# A minibinder against an ArsR/SmtB transcription factor

The site on this ArsR/SmtB family transcription factor from Phenylobacterium is a stretch of hydrophobic helical surface bordered by charged side chains. A binder has to cover the nonpolar part without leaving its polar neighbors short of water or partners.

Target sequence: MDTFDALADPTRRQIIAMLARGERSAGEIAGRFPIAGPSVSRHLKVLRESGLVSYRQQATSRLYRLEPERLGEAREWMDAQLDAVKARFDRLGAHLDRIKDQEEGDG

Starting design, a 65-residue minibinder: MSIEEIMAQYPPMKMVLEETPEGRKLLEEYEEALKNGSKEEVKEKALKMIDYFPNYLKNFLDKVQ

A model of the two together, with the target as the first chain:
């Protein structure tokens, strides 16, 4: 699952923030949002498939919780992607700056 | 590889940028540079977006941990 896709949706980030304060059932989560229950189930499915959220069975209910190790991995992965892209752009800029300096120095 | 091809590797970035006035401004400046700017201006605006959106998400993750 693409971690950026899982975290890009503001509703999913609000669900994560709620679960940071403790385990919640799907019903408790749905009660905090002005959206239909099937939409909450879809968001929980995306979060679960990304590994950011899991659940355990308690009687007839599922209690959802965060996976803190996966959240840490997501943060590290974003740093690595950011560094890689910045390095590509910096190499392009340094090349162009060198050409410009060479032309001005010849003048 | 073009700047546009690099940016295509981050499709959720626009959704995140649209959440804040700062992010929307960066997106607008990038789109303007694509229409009317030099390659250097497009690169500059792309780098600002790449710096903004992952830091926004990391800040959220820090608040919940």
């Amino acid at each position: 699952m693409d971690t950026f896709d899982a975290l890009a949706d503001p509703t999913r980030r609000q669900i994560i923030a709620m679960l940071a304060r403790g385990e919640r059932s799907a019903g408790e989560i749905a009660g905090r949002f002005p959206i239909a229950g099937p939409s909450v189930s879809r968001h929980l499915k995306v979060l679960r498939e990304s590994g950011l959220v899991s659940y355990r069975q308690q009687a007839t209910s599922r209690l959802y919780r965060l996976e803190p190790e996966r959240l840490g991995e997501a943060r590290e992965w974003m740093d690595a992607q950011l560094d890689a892209v910045k390095a590509r752009f910096d190499r392009l800029g340094a090349h162009l700056d060198r050409i410009k300096d060479q032309e001005e120095g010849d003048g | 590889m073009s700047i546009e091809e690099i940016m295509a590797q981050y499709p959720p970035m626009k959704m995140v940028l649209e959440e804040t006035p700062e992010g929307r401004k960066l997106l607008e400046e990038y789109e303007e540079a694509l229409k009317n700017g030099s390659k250097e201006e497009v690169k500059e605006k792309a780098l600002k977006m790449i710096d903004y959106f992952p830091n926004y998400l990391k800040n959220f993750l820090d608040k919940v941990q």

All structures here are modeled, so every effect on binding is a prediction rather than a measurement. Each trial makes three swaps in the parent sequence, the best design up to that point, so no outcome can be assigned to one swap. Swapped residues always belong to the binder, and the residues they touch to the target.

## The surface around target Arg13 and Arg75

Trial 1 is Val16Ile/Phe60Met/Gln65Arg. Val16 rests on target Ala8, Phe60 on Arg13 and Ile16, and Gln65 on Leu71. Computed against the parent sequence, the outcome is strongly negative for binding. No reliable complex emerges, so the new contacts are unknown. Flexible methionine may cover the target less well than a flat ring.

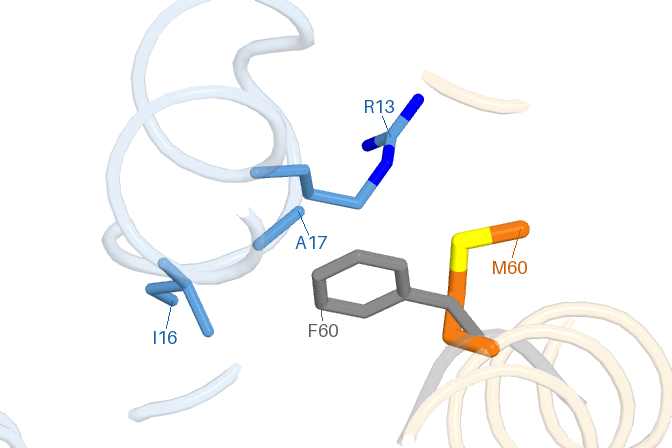
Phe60Met overlaid on the parent's pose near target Arg13, Ile16 and Ala17, with the old side chain gray, the new one orange and target residues blue. The close-ups each come from a single predicted structure, whose polar contacts are dashed; the text counts only contacts that most of the models share.

In trial 2, Leu47Val/Phe53His/Asp62Arg replaces contacts with target Phe89 and Phe4, and a salt bridge to Arg75. Predicted recognition of the target is much poorer. The variant has no convincing placement. It trims or polarizes two hydrophobic contacts and may set arginine against arginine.

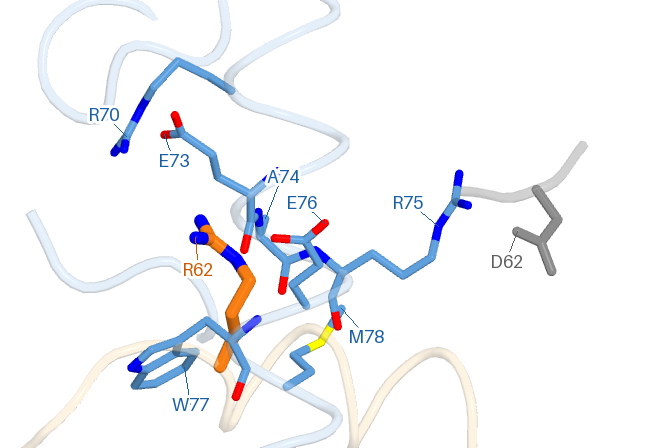
Asp62Arg overlaid on the parent's pose near target Ala74, Arg75 and Met78.

Trial 3 is Met1Trp/Phe60Gln/Val64Asp. Met1 grazes target Arg88, Phe60 covers Arg13 and Ile16, and Val64 meets Ala17. Predicted affinity declines sharply. The pose is again uncertain, but polar groups at 60 and 64 would be costly to bury on nonpolar surface.

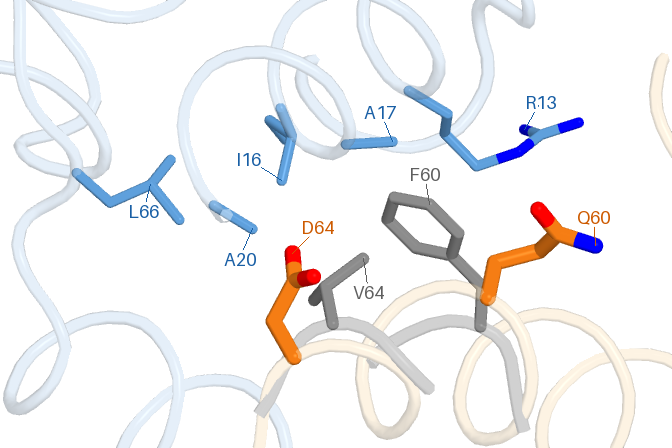
Val64Asp and Phe60Gln overlaid on the parent's pose near target Arg13, Ile16 and Ala17.

Trial 4 is Ile6Lys/Pro12Lys/Leu61Asp. Ile6 lies on target Val85, Arg88 and Phe89, Pro12 on Phe4 and Ala8, and Leu61 on Leu7, Arg75 and Met78. The computed outcome is heavily negative for binding. No dependable pose forms, plausibly because three charges replace nonpolar packing.

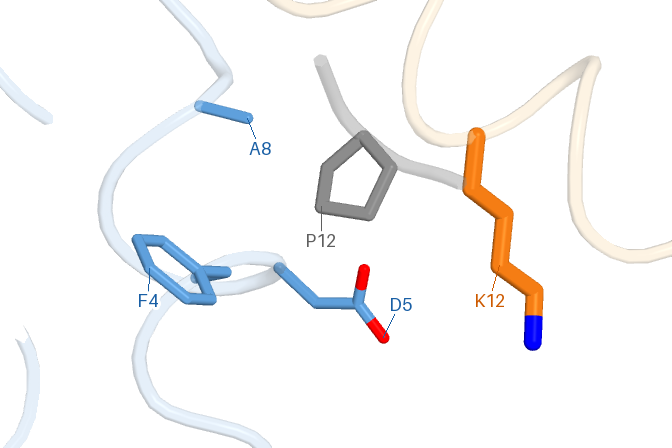
Pro12Lys overlaid on the parent's pose near target Phe4, Asp5 and Ala8.

## The patch around target Phe4 and Met78

Trial 5 is Pro54Ile/Asp62Gln/Gln65Tyr. Pro54 touches only target Leu82, Asp62 pairs with Arg75, and Gln65 sits on Leu71. In this variant, modeled recognition is much better, and it becomes the parent sequence. Ile54 reaches target Phe4, Met78, Gln81 and Leu82, probably filling space that proline leaves open while also restoring a backbone NH to the helix. Gln62 lies against Arg75 without a salt bridge, and Tyr65 hydrogen-bonds to the Pro68 backbone.

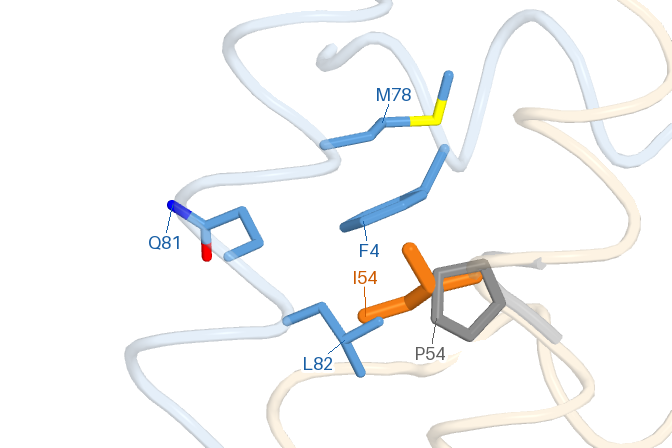
Pro54Ile among target Phe4, Met78, Gln81 and Leu82.

Trial 6, Phe53Lys/Leu57Gln/Phe60Tyr, alters residues touching target Phe4, Phe4 and Leu7, and Arg13 and Ile16, respectively. Predicted affinity drops steeply. Gln57 and Tyr60 hydrogen-bond to the target backbone at Phe4 and Arg13, but they let go of Leu7 and Ile16, and Lys53 hardly reaches Phe4. The new bonds apparently cannot repay the lost packing.

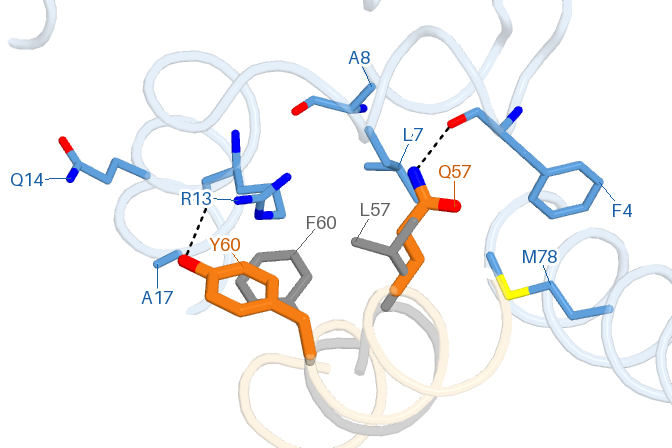
Leu57Gln and Phe60Tyr near target Phe4, Leu7 and Arg13.

Trial 7 is Met15Lys/Lys43Ile/Ile54Leu. Met15 touches target Ala8, Lys43 spans Phe89, Leu92 and Gly93, and Ile54 sits among Phe4, Met78, Gln81 and Leu82. The computed effect on binding is strongly negative. Lys15 gains a salt bridge to target Asp9, but Ile43 keeps only Leu92, and Leu54 misses Met78. Where the side chain branches may matter at 54.

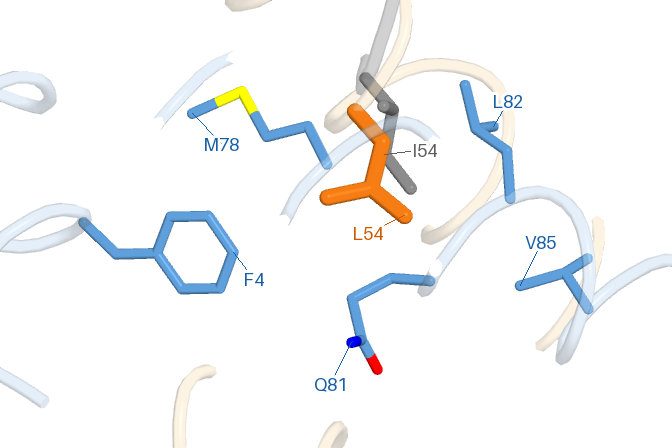
Ile54Leu near target Phe4, Met78, Gln81 and Leu82.

## The helix carrying target Asp79 and Lys86

Trial 8 is Val16Ala/Lys43Asn/Asp51Leu. Val16 touches target Ala8, Lys43 covers Phe89, Leu92 and Gly93, and Asp51 meets Leu82 and pairs with Lys86. Predicted recognition is far poorer. Ala16 and Asn43 seem too short to keep their contacts, while Leu51 lies on target Val85 and Lys86 with no charge to offer the lysine.

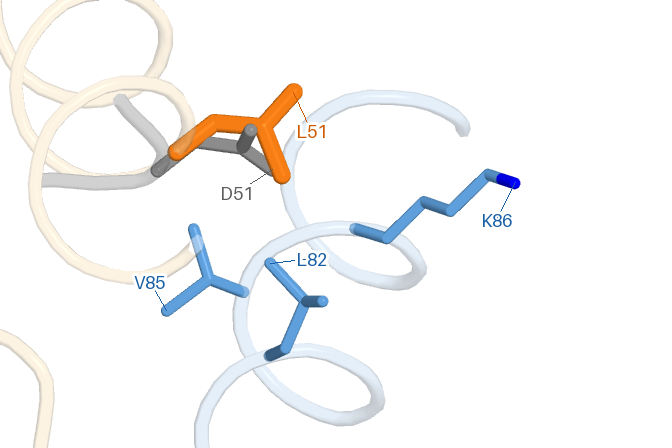
Asp51Leu near target Leu82, Val85 and Lys86, with the old binder overlaid on the new pose.

Trial 9 is Gln9Met/Asn55Gln/Lys58Arg. Gln9 hydrogen-bonds to target Arg88, Asn55 brushes Leu82, and Lys58 lies on Met78 and pairs with Asp79. Modeled affinity declines greatly. Arg58 keeps the salt bridge and Gln55 stays marginal. Met9 trades Arg88 for Phe4 and neighboring binder residues lose contacts, which suggests that the first helix shifts.

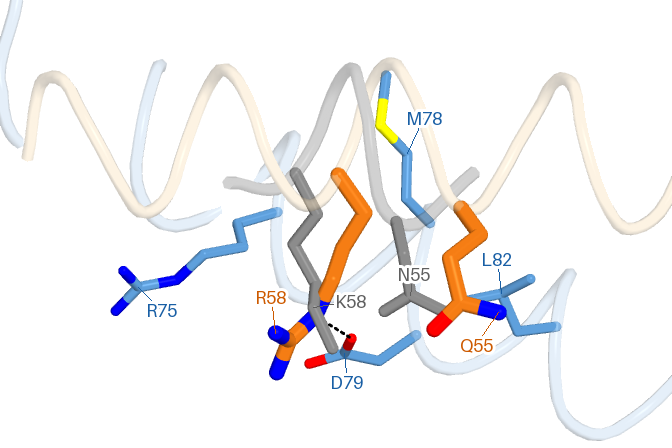
Lys58Arg and Asn55Gln near target Met78, Asp79 and Leu82.

Trial 10 is Pro12Leu/Ile54Val/Tyr65Phe. Pro12 touches target Phe4 and Ala8, Ile54 fills its central site, and Tyr65 bonds to the Pro68 backbone. Against the parent sequence, the computed outcome is very unfavorable for binding. Leu12 leaves Phe4, the shorter Val54 loses Gln81, and Phe65 lacks the hydroxyl for the hydrogen bond. These losses may add up.

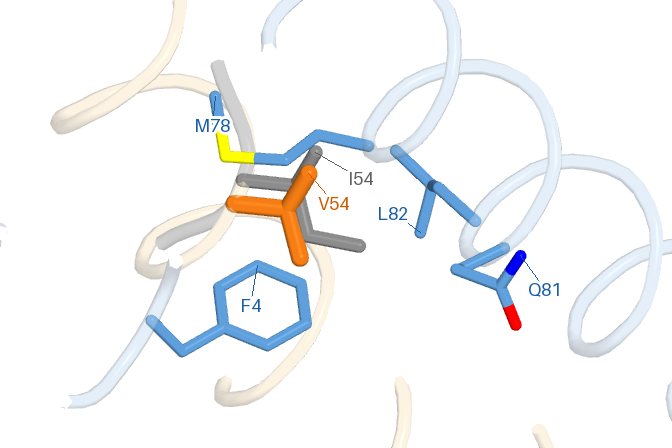
Ile54Val near target Phe4, Met78, Gln81 and Leu82.

Trial 11 is Ile50Leu/Ile54Val/Lys58Glu. Ile50 covers target Val85 and Phe89, Ile54 reaches from Phe4 to Leu82, and Lys58 pairs with Asp79. Modeled recognition is much poorer. Leu50 loses Phe89 and Val54 again loses Gln81. Glu58 forms a salt bridge with target Arg75 but sits near Asp79, where repulsion is likely.

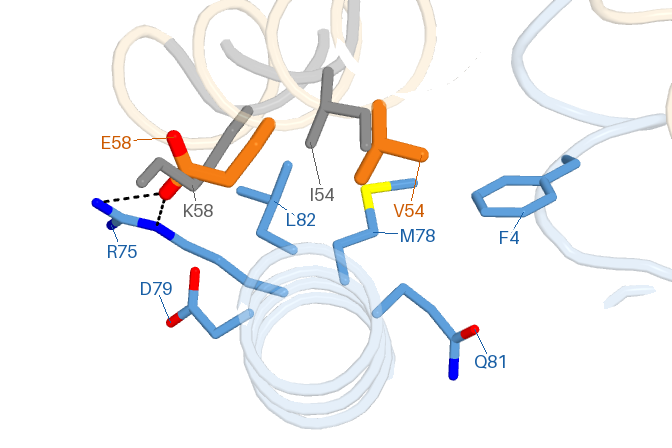
Ile54Val and Lys58Glu near target Phe4, Arg75, Met78 and Asp79.

Trial 12 is Ile6Val/Ile50Ala/Lys58Ile. Ile6 touches target Arg88 and Phe89, Ile50 touches Val85 and Phe89, and Lys58 meets Met78 and Asp79. Predicted affinity holds about steady, and the parent sequence stays. Val6 has no lasting contact, Ala50 keeps only Val85, and Ile58 lies along Arg75, Met78 and Asp79. The salt bridge seems dispensable here, although new target contacts from binder Met1 and Gln9 may offset the losses.

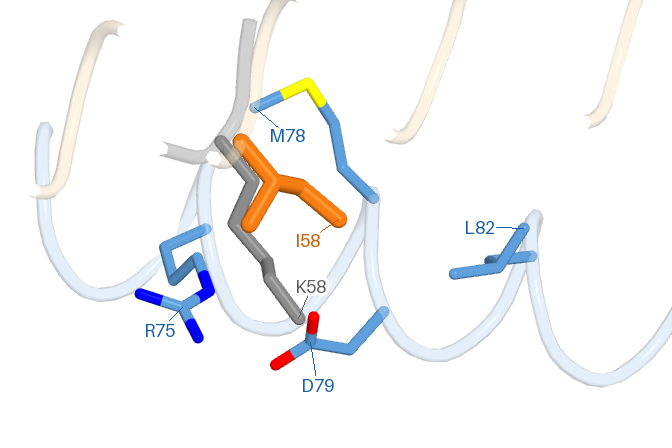
Lys58Ile near target Arg75, Met78 and Asp79.

## The edges of the site

Trial 13 is Val16Thr/Leu47Met/Gln62Tyr. Val16 rests on target Ala8, Leu47 on Lys86 and Phe89, and Gln62 on Arg75. The computed outcome is negative for binding. Met47 keeps only Phe89, and Tyr62 stays on Arg75. Thr16 bonds to the Ala8 backbone, but binder Pro12 and Met15 both leave Ala8, suggesting that their helix is displaced.

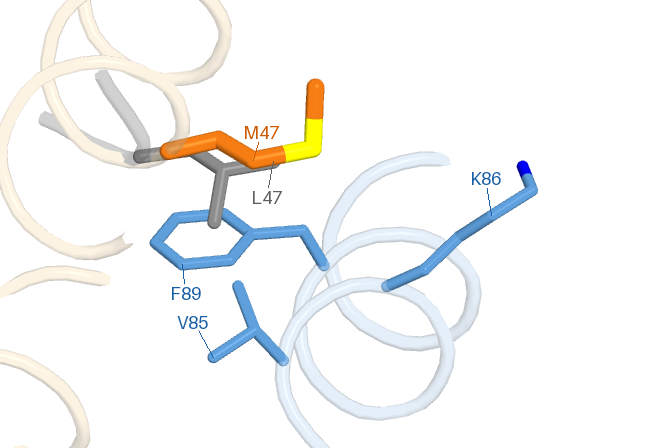
Leu47Met near target Val85, Lys86 and Phe89.

Trial 14 is Ile3Val/Glu19Gln/Tyr65Gln. Ile3 touches target Leu92, Glu19 pairs with Arg13, and Tyr65 lies on Pro68 and Leu71, bonding to the Pro68 backbone. Predicted recognition is better, and this variant becomes the parent sequence. Val3 keeps Leu92. Gln19 touches Pro10 and hydrogen-bonds to Arg13 and the Ala8 backbone, while Gln65 bonds to Arg75 and the Pro68 backbone. An amide can both donate and accept hydrogen bonds, which probably suits these edges.

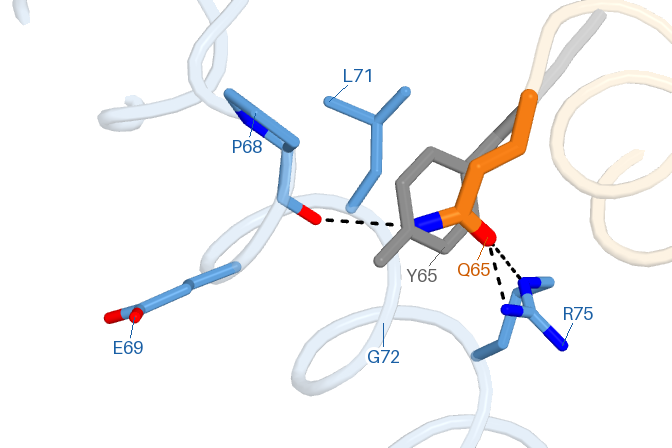
Tyr65Gln near target Pro68, Leu71 and Arg75.

Trial 15 is Pro12Ile/Glu40Lys/Lys58Leu. Pro12 touches target Phe4 and Asp5, Glu40 skims Leu96, and Lys58 lies along Arg75 and Met78 and pairs with Asp79. Predicted affinity falls sharply. Ile12 and Leu58 keep the same neighbors, and Lys40 adds target His95 and Ile99. The salt bridge goes, but trial 12 tolerates that. Binder Val3 and Ile6 lose their original contacts, so a shifted first helix may contribute.

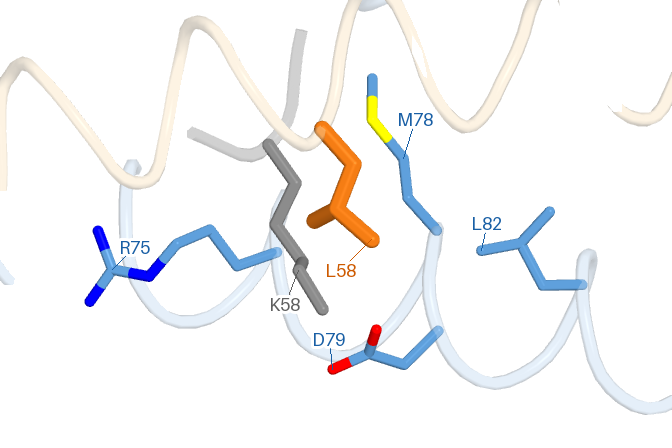
Lys58Leu near target Arg75, Met78 and Asp79.

Trial 16 is Tyr10Phe/Lys43Ile/Ile54Leu. Tyr10 touches target Phe4, Lys43 touches Phe89, and Ile54 meets Phe4, Met78, Gln81 and Leu82. The computed effect on binding is negative. Phe10 adds Val85 and Ile43 adds Leu92 and Leu96, yet Leu54 again misses Met78. Peripheral gains may not make up for a looser center.

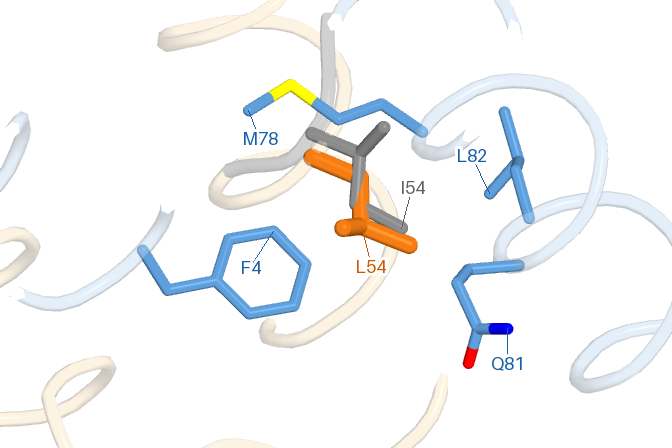
Ile54Leu beside target Phe4, Met78, Gln81 and Leu82.

Trial 17 is Ile6Arg/Leu47Tyr/Phe60Tyr. Ile6 lies on target Arg88 and Phe89, Leu47 on Phe89, and Phe60 on Leu7, Arg13 and Ile16. Modeled recognition is far poorer, with no trustworthy pose. Arg6 could repel target Arg88, and the tyrosines may crowd nonpolar surface with their hydroxyls.

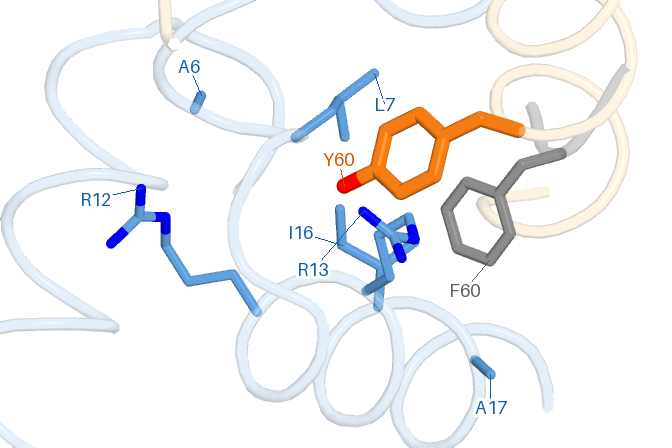
Phe60Tyr overlaid on the parent's pose near target Leu7, Arg13 and Ile16.

Trial 18 is Gln19Asn/Lys43Ile/Lys58Arg. Gln19 bonds to target Ala8 and Arg13, Lys43 touches Phe89, and Lys58 pairs with Asp79. Predicted affinity declines. Arg58 preserves the lysine's contacts, but Ile43 leaves Phe89, and Asn19, one carbon shorter, appears unable to reach either hydrogen-bond partner.

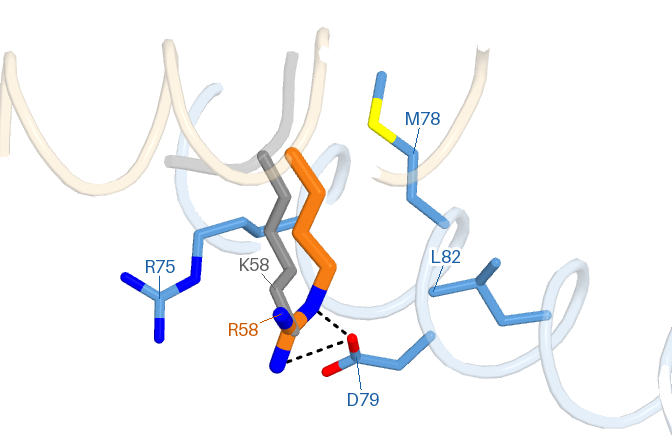
Lys58Arg beside target Arg75, Met78 and Asp79.

## The whole interface

The best design is the one from trial 14. It has a confidently modeled interface and is predicted to bind far better than the start. It carries Ile3Val/Glu19Gln/Pro54Ile/Asp62Gln, with position 65 back at glutamine.

Final sequence: MSVEEIMAQYPPMKMVLEQTPEGRKLLEEYEEALKNGSKEEVKEKALKMIDYFINYLKNFLQKVQ

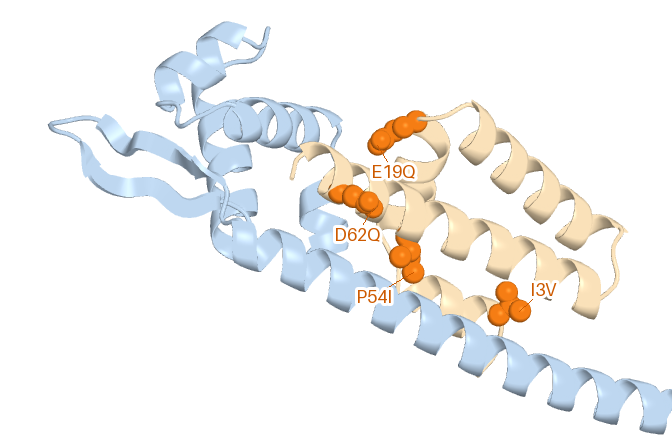
The final complex, with the target pale blue, the binder pale orange and side chains that differ from the start as orange spheres.

The predictions favor a hydrophobic core on the binder's last helix. Ile54 fits among target Phe4, Met78, Gln81 and Leu82, flanked by binder Phe53, Leu57, Phe60 and Leu61, which together cover target Phe4, Leu7, Ile16 and Met78. Binder Leu47 and the long side chain of Lys43 rest on target Phe89, and binder Pro12 and Val16 sit on the target's first helix.

At the edges, the models favor glutamine at binder positions 19 and 65, long enough to reach both the target's backbone and its arginines. Binder Gln9 and Asp51 supply partners for target Arg88 and Lys86. Positions 6, 50 and 58 show some latitude, accepting valine, alanine and isoleucine together.

The predictions argue against polar or charged groups in the core, leucine or valine at 54, replacing Phe60, Pro12 or Lys43, shortening Gln19, and placing like charges together. Each of these appears only alongside other swaps, so the advice rests on combined outcomes.